The target is a FeoA family protein from Hippea, a member of a family associated with bacterial ferrous iron uptake.

Target sequence: MKLTNGEVGKSYIVASIDGGCIAKDRILKLGIIPGSTITIKRKAPLRGPFMVEVNGSDVVLGRGIASKIAIVEIK

The starting binder is an antibody Fv, numbered sequentially along each chain: VH: QVQLVQSGSEVKKPGASVKVSCKASGYTFTSHAMSWVRQAPGQGLEWMGWIIPEYGVTKYGNNLQGRVTVTTDTSTATAYMEVRSLTSDDTAVYYCARLRTYKSDDYSAVWGQGTLVTVSS VL: DVVMTQSPLSLPVTLGQPASISCRSSQSLLDSDGNTYLNWFQQRPGQSPRRLIYKASNRDSGVPDRFSGSGSGTTFTLKISRVEAEDVGIYYCMQILQTRDTFGQGTKVEIK

Structure prediction before any mutation:
Amino acid sequence: MKLTNGEVGKSYIVASIDGGCIAKDRILKLGIIPGSTITIKRKAPLRGPFMVEVNGSDVVLGRGIASKIAIVEIK
Amino acid sequence: QVQLVQSGSEVKKPGASVKVSCKASGYTFTSHAMSWVRQAPGQGLEWMGWIIPEYGVTKYGNNLQGRVTVTTDTSTATAYMEVRSLTSDDTAVYYCARLRTYKSDDYSAVWGQGTLVTVSS
Amino acid sequence: DVVMTQSPLSLPVTLGQPASISCRSSQSLLDSDGNTYLNWFQQRPGQSPRRLIYKASNRDSGVPDRFSGSGSGTTFTLKISRVEAEDVGIYYCMQILQTRDTFGQGTKVEIK
């Protein structure tokens, strides 16, 4: 499941980060790594950007970057 | 039938490390998370952490001070839990347990038999 | 972390009588999927824990129907309708809504 398919208000675990070295480096510099807890706080309308919480900080992600972040929900 | 079989009891001195194994059988090992829970003598259950075997992703309890490492070997369907820098406060029965799923509709819970770790000076 | 608080911590009971154990969470355990992620476990003397109830009110396979779970939001109850001698042990609530799991302190059930 990709972060783009996540629900607002829900917390997920980052499973893996897809994409090339540049995309992975950008995502890492935002504090997002495999094992991070990521909470979706807002999705802008009309397929707009995401606001997520990671490490106690709010981060804005474009859909392109968000689509490279694999998440899991454990129940 | 789903089983979790743990390694035998251990006696350790303060400052040493211990590594407990948990062999899973009867289900697809990568379909569920594996949890570790400990219980000091006369005390309650303390959640130590879980691992998602497919990705190697872990979460740990806040009170473990970075001393715990959980790993898996998917080829042998075995989970491992290591506690470093042992003190007498780490004397407990350590359980592995299948308590959470991420890929399967099988929501059943399974516990290992427990492994007593005694830390004595 | 979500704090789970059980009461009572010690519960002496009479055989054949009902028993009730309470659990309170520091935040709601209701998920957006409509489920409440609260489990109850029983630990008989000298044994591994066993899950009795999942998602607040669902009885696990093989659990006698004298056990029932209820509650919503932050307050939960495990009931034993008629206590039997085999019900002696320690009962724990556990939340699994968040990514870090937490247990209550346990409630020791003993026969008077």
């Amino acid at each position: 499941m990709k972060l783009t398919n996540g629900e607002v208000g829900k917390s997920y675990i980052v499973a893996s980060i897809d994409g090339g070295c540049i995309a992975k480096d950008r995502i890492l510099k935002l504090g997002i790594i495999p094992g991070s807890t990521i909470t979706i706080k807002r999705k802008a309308p009309l397929r707009g950007p995401f606001m997520v919480e990671v490490n106690g900080s709010d981060v804005v992600l474009g859909r392109g970057i968000a689509s490279k972040i694999a998440i899991v929900e454990i129940k | 039938q789903v089983q979790l079989v743990q390694s035998g009891s251990e006696v350790k001195k303060p400052g040493a490390s211990v590594k407990v194994s948990c062999k899973a059988s009867g289900y697809t090992f990568t379909s569920h998370a594996m949890s570790w829970v400990r219980q000091a003598p006369g005390q309650g259950l303390e959640w130590m952490g879980w691992i998602i075997p497919e990705y190697g992703v872990t979460k740990y309890g806040n009170n473990l001070q970075g001393r715990v490492t959980v790993t898996t070997d998917t080829s042998t369907a075995t989970a491992y839990m290591e506690v470093r820098s042992l003190t007498s406060d780490d004397t407990a029965v350590y359980y592995c347990a299948r308590l959470r799923t991420y890929k399967s509709d099988d929501y059943s819970a399974v516990w290992g038999q427990g492994t007593l770790v005694t830390v004595s000076s | 972390d979500v704090v789970m608080t059980q009461s009572p911590l010690s519960l002496p009971v009479t055989l054949g009588q009902p028993a009730s154990i309470s659990c309170r969470s520091s935040q709601s355990l209701l998920d957006s999927d409509g489920n409440t992620y609260l489990n109850w476990f029983q630990q008989r003397p000298g044994q591994s824990p066993r899950r009795l109830i999942y998602k607040a009110s669902n009885r696990d396979s093989g659990v006698p129907d004298r056990f029932s779970g209820s509650g919503s939001g932050t307050t939960f109850t495990l009931k034993i309708s008629r206590v039997e001698a085999e019900d002696v042990g320690i009962y724990y609530c556990m939340q699994i809504l968040q990514t870090r799991d937490t247990f209550g302190q346990g409630t020791k059930v003993e026969i008077k």

The site is mostly strand, including Lys10, Ile13, Ala15, Gly35, Thr37 and Val72, with loops contributing Glu7, Pro34 and the closing stretch from Glu73 to Lys75. All structures and binding effects here are computed estimates, untested by experiment.

## Mutant 1: VH 52 and 55, VL 37

With valine in place of VH Ile52, glutamate in place of VH Tyr55 and arginine in place of VL Tyr37, predicted binding falls far behind the starting design, our first baseline. VH Tyr55 originally lies against target Ala15 and Val72, while the other two only graze the target. The mutant has no reliable pose. Charge beside a hydrophobic patch is a plausible but unisolated cause.

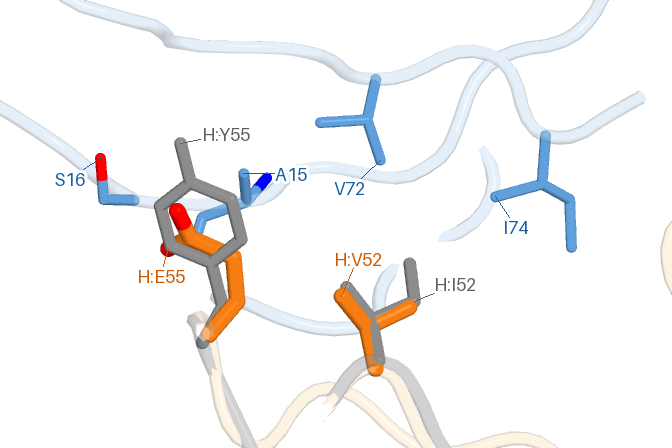
VH Glu55 and Val52, laid onto the earlier pose near target Ala15, Val72 and Ile74, with old side chains gray, new ones orange and target residues blue. Only one of the repeated predictions is pictured each time, with dashes for its possible hydrogen bonds; the text follows the consensus of the predictions, so the two can differ.

## Mutant 2: VH 102

If we put tryptophan in place of VH Tyr102, binding is predicted to stay about flat, so the baseline stands. Either ring rests on target Val72, and the larger finds no new partner. Nearby, VH Tyr107 loses its hydrogen bond to the target's Lys75 backbone.

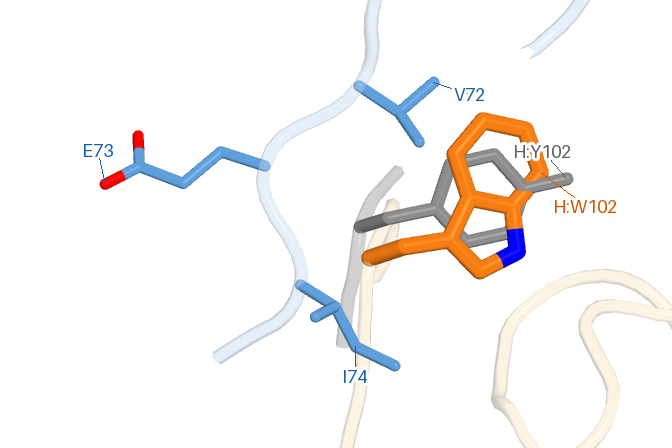
Tryptophan in place of VH Tyr102, with target Val72, Glu73 and Ile74.

## Mutant 3: VL 37

Modeling suggests that with tryptophan in place of VL Tyr37 the binder gains affinity, making this the new baseline. Tyrosine hardly reaches target Lys75, whereas the broader indole packs against it, which probably explains the gain. The salt bridge to target Lys10 also passes from VL Asp31 to VL Asp33, and Asp31 escapes the like charge of target Glu73. VH Tyr107 again loses its hydrogen bond.

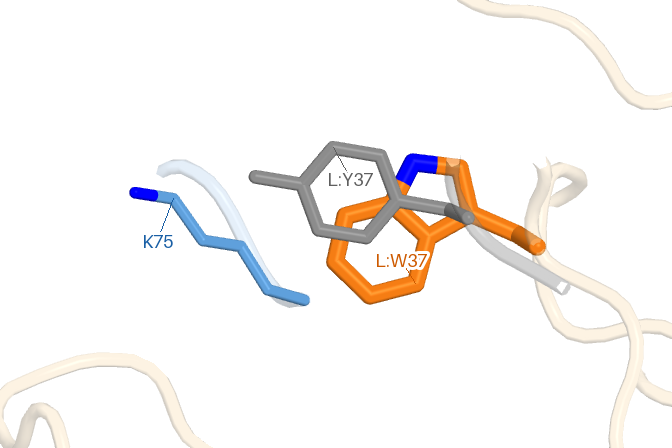
Tryptophan in place of VL Tyr37, with target Lys75.

## Mutant 4: VH 59, VL 32 and 33

With asparagine in place of VH Lys59, isoleucine in place of VL Ser32 and leucine in place of VL Asp33, we'd expect weaker binding than the baseline's. The new VL side chains pack against target Gly9 and Lys10, but the Lys10 salt bridge goes, as do the VH lysine's hydrogen bonds to target Thr37 and the Gly35 backbone. The added packing apparently cannot repay those losses.

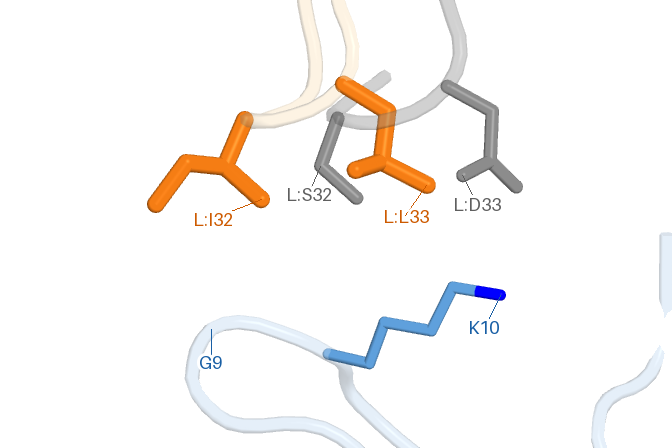
The edits to VL Ile32 and Leu33, with target Gly9 and Lys10.

## Mutant 5: VH 100

With leucine in place of VH Arg100, computed binding trails the baseline. Like arginine, leucine lies against target Ile74 and Lys75, but it lacks both the charge and the hydrogen bond to the Ile74 backbone. Packing alone seems insufficient.

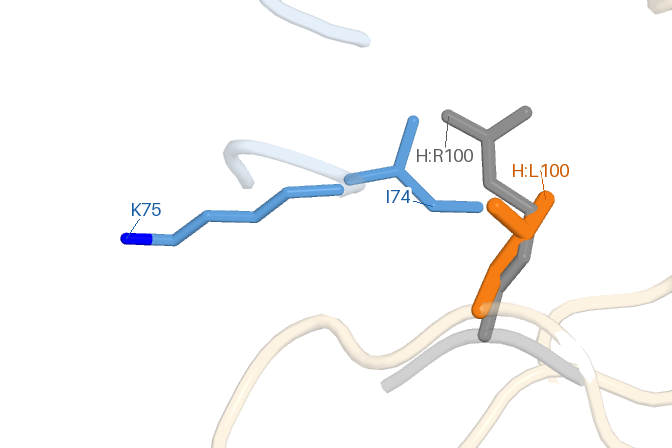
Leucine in place of VH Arg100, with target Ile74 and Lys75.

## Mutant 6: VH 100

Put lysine in place of VH Arg100, and predicted binding holds roughly level, so arginine stays. Lysine keeps the same packing partners and also loses the hydrogen bond. Set beside leucine, this suggests that positive charge matters more than that bond, perhaps because the target chain ends in a carboxylate at Lys75.

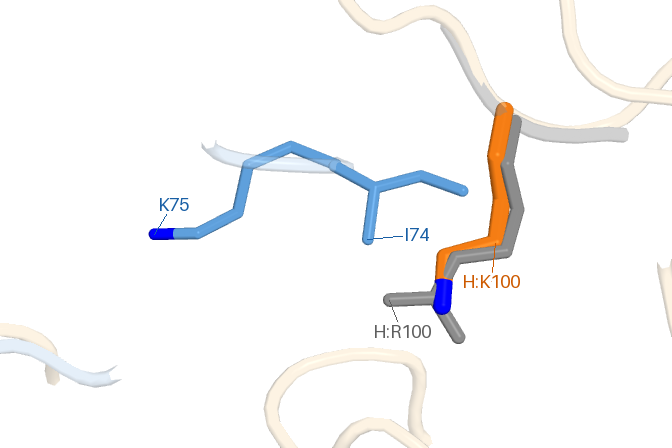
Lysine in place of VH Arg100, with target Ile74 and Lys75.

## Mutant 7: VH 102

With histidine in place of VH Tyr102, the modeled binder gains affinity, and the edit joins the baseline. By now the tyrosine only skims target Val72, Glu73 and Ile74, while histidine settles onto Val72. The smaller ring may fit more easily, given that tryptophan brings no gain. The improvement comes even though VL Asp31 again approaches target Glu73.

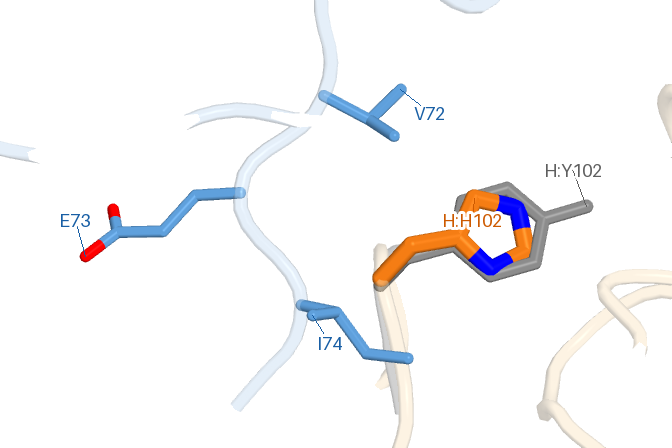
Histidine in place of VH Tyr102, with target Val72, Glu73 and Ile74.

## Mutant 8: VH 107

For histidine in place of VH Tyr107, we'd expect binding on par with the baseline, which keeps its tyrosine. Packing against target Lys75 dwindles to a light touch, while VL Asp31 no longer sits near target Glu73. The two changes may offset each other.

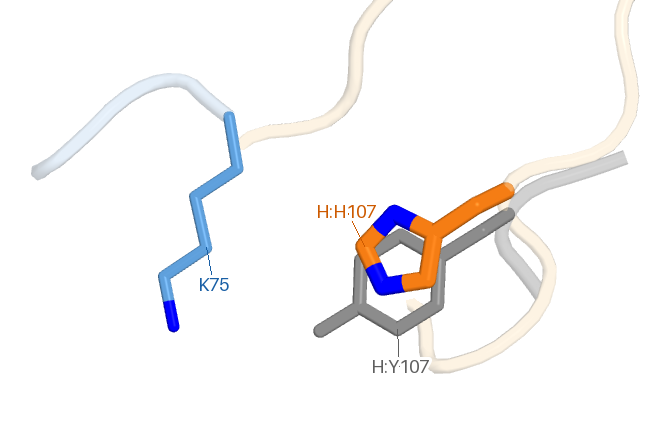
Histidine in place of VH Tyr107, with target Lys75.

## Mutant 9: VH 55 and 107, VL 99

With valine in place of VH Tyr55, isoleucine in place of VH Tyr107 and asparagine in place of VL Thr99, predicted binding lags far behind the baseline. There, the tyrosines cover target Ala15, Val72 and Lys75, and the threonine packs against target Ile13 and Thr37, hydrogen bonding to the latter. The mutant cannot be placed confidently, possibly because several supports change at once.

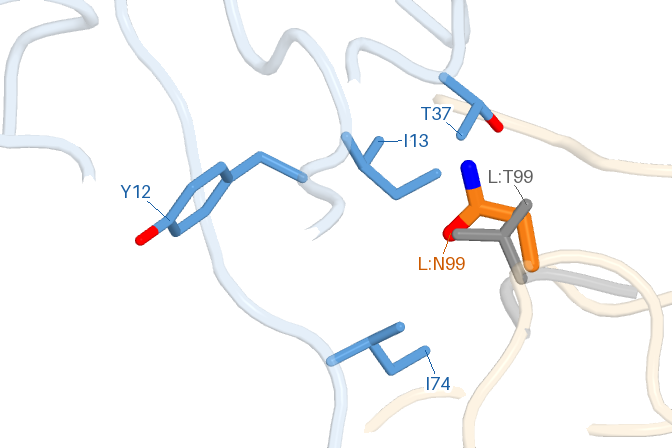
Asparagine in place of VL Thr99, laid onto the earlier pose near target Tyr12, Ile13, Thr37 and Ile74.

## Mutant 10: VH 57

If isoleucine goes in place of VH Val57, binding is predicted to drop. Valine fits against target Ile13, Pro34 and Gly35. Isoleucine loses Pro34, and VL Thr99 loses both its packing and its hydrogen bond with target Thr37. One extra methylene seems enough to unsettle a snug junction.

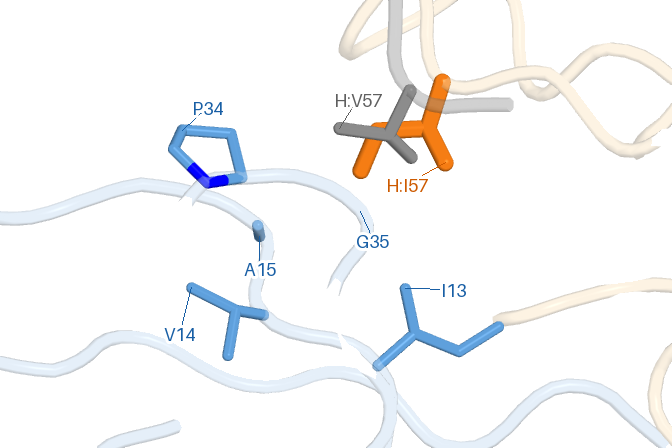
Isoleucine in place of VH Val57, with target Ile13, Ala15, Pro34 and Gly35.

## Mutant 11: VH 59

Modeling suggests that valine in place of VH Lys59 costs affinity. Short and nonpolar, valine merely brushes target Gly35 and forfeits the hydrogen bonds to that backbone and to Thr37. Their loss probably outweighs new packing of VH Val57 on target Ala15 and the separation of VL Asp31 from target Glu73. Asparagine loses the same bonds in mutant 4.

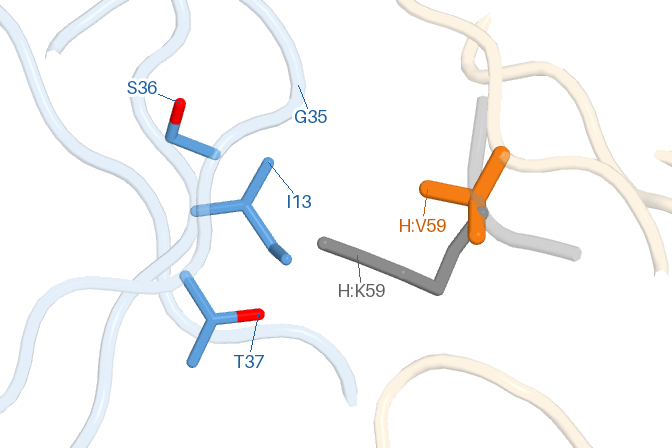
Valine in place of VH Lys59, with target Ile13, Gly35, Ser36 and Thr37.

## Mutant 12: VH 34, VL 32 and 97

With leucine in place of VH Met34, threonine in place of VL Ser32 and glutamine in place of VL Leu97, we'd expect stronger binding than the baseline's, and all three are carried forward. Serine only grazes target Glu7 and Lys10, whereas threonine, with its extra methyl, packs against Gly9. The other positions make no lasting target contact before or after, but could act indirectly, so no single edit earns the credit.

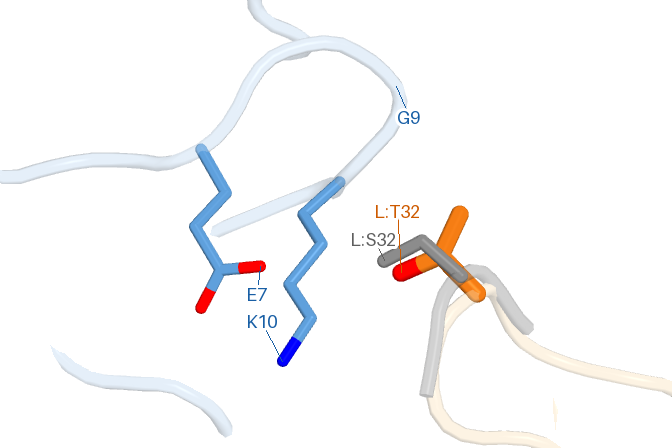
Threonine in place of VL Ser32, with target Glu7, Gly9 and Lys10.

## Mutant 13: VH 100

With aspartate in place of VH Arg100, computed binding falls far short of the baseline. No dependable pose emerges, but a short acidic side chain would struggle to replace arginine along target Ile74 and Lys75. The result fits a preference for positive charge.

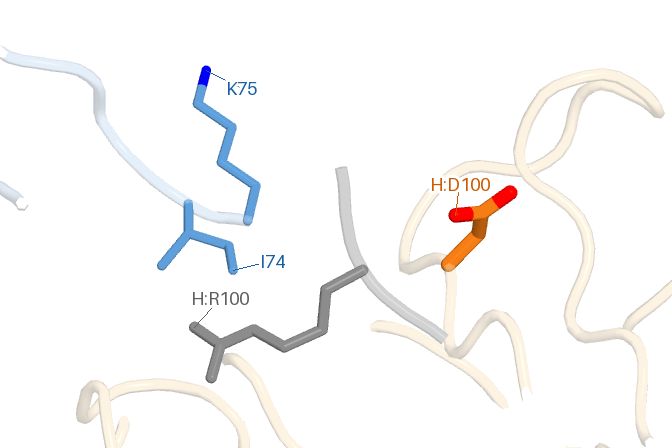
Aspartate in place of VH Arg100, laid onto the earlier pose near target Ile74 and Lys75.

## Mutant 14: VH 100

Put tyrosine in place of VH Arg100, and predicted binding drops steeply. The ring still meets target Ile74, but the backbone hydrogen bond and Lys75 packing disappear, and VH Val57 comes off target Gly35. Rigid bulk may compound the loss of charge.

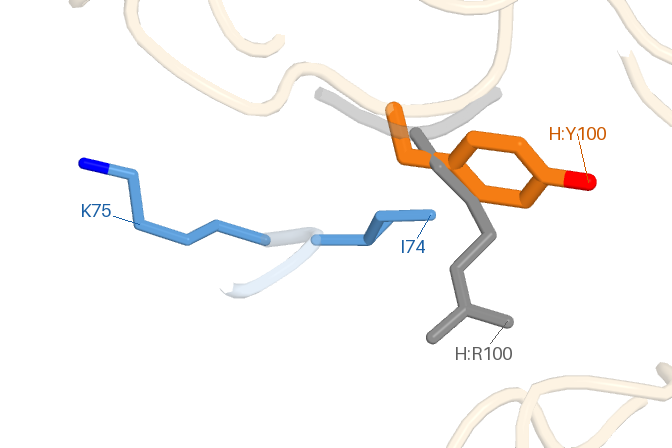
Tyrosine in place of VH Arg100, with target Ile74 and Lys75.

## Mutant 15: VH 55, VL 96 and 99

With leucine in place of VH Tyr55, glutamate in place of VL Ile96 and isoleucine in place of VL Thr99, modeling suggests a large loss of affinity. There is no trustworthy pose to inspect. The edits remove the ring over target Ala15 and Val72 and the hydroxyl beside target Thr37, and add charge where isoleucine just reaches target Lys75. Every mutant replacing VH Tyr55 or VL Thr99 fares badly, though neither is ever edited alone.

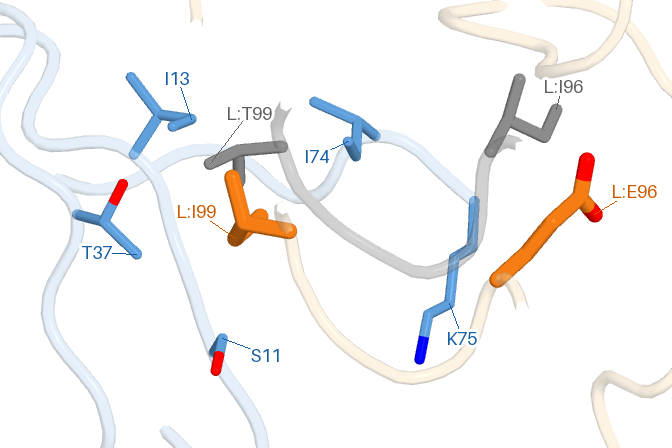
The edits to VL Ile99 and Glu96, with target Ile13, Thr37, Ile74 and Lys75.

## What the predictions favor

The best design is mutant 12, predicted to bind far better than the start, with a confidently modeled interface. It carries VH Leu34 and His102, and VL Thr32, Trp37 and Gln97.

Final sequence: VH: QVQLVQSGSEVKKPGASVKVSCKASGYTFTSHALSWVRQAPGQGLEWMGWIIPEYGVTKYGNNLQGRVTVTTDTSTATAYMEVRSLTSDDTAVYYCARLRTHKSDDYSAVWGQGTLVTVSS VL: DVVMTQSPLSLPVTLGQPASISCRSSQSLLDTDGNTWLNWFQQRPGQSPRRLIYKASNRDSGVPDRFSGSGSGTTFTLKISRVEAEDVGIYYCMQIQQTRDTFGQGTKVEIK

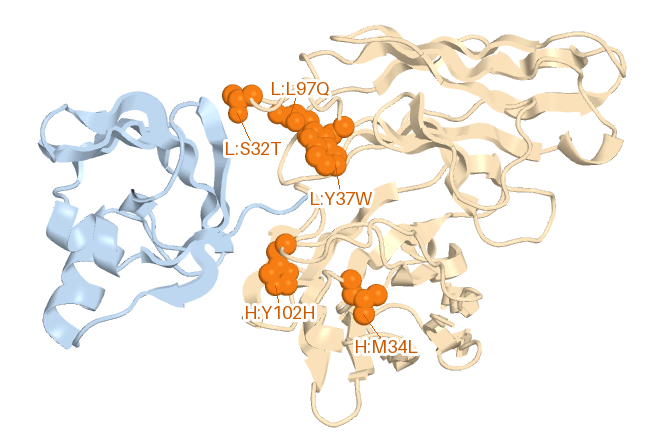
The final complex, target pale blue and binder pale orange, with side chains that differ from the start as orange spheres.

The predictions favor a close hold on the end of the target chain. That means a long, positive side chain at VH 100, the backbone hydrogen bond from VH Thr101 to target Lys75, and a broad ring at VL 37 against that lysine. Compact histidine suits VH 102 beside target Val72, while VH 107 accepts tyrosine or histidine.

Across the strands, they favor retaining hydrophobic cover from VH Trp50 (never varied), Tyr55 and a small Val57, with VH Lys59 and VL Thr99 hydrogen bonding to target Thr37. At the edge, VL Thr32 meets target Gly9 and VL Asp33 pairs with target Lys10, though their support comes only from combined edits. The models argue against neutral or acidic residues at VH 100, extra bulk at VH 57, short side chains at VH 59, and combinations that replace VH Tyr55 or VL Thr99.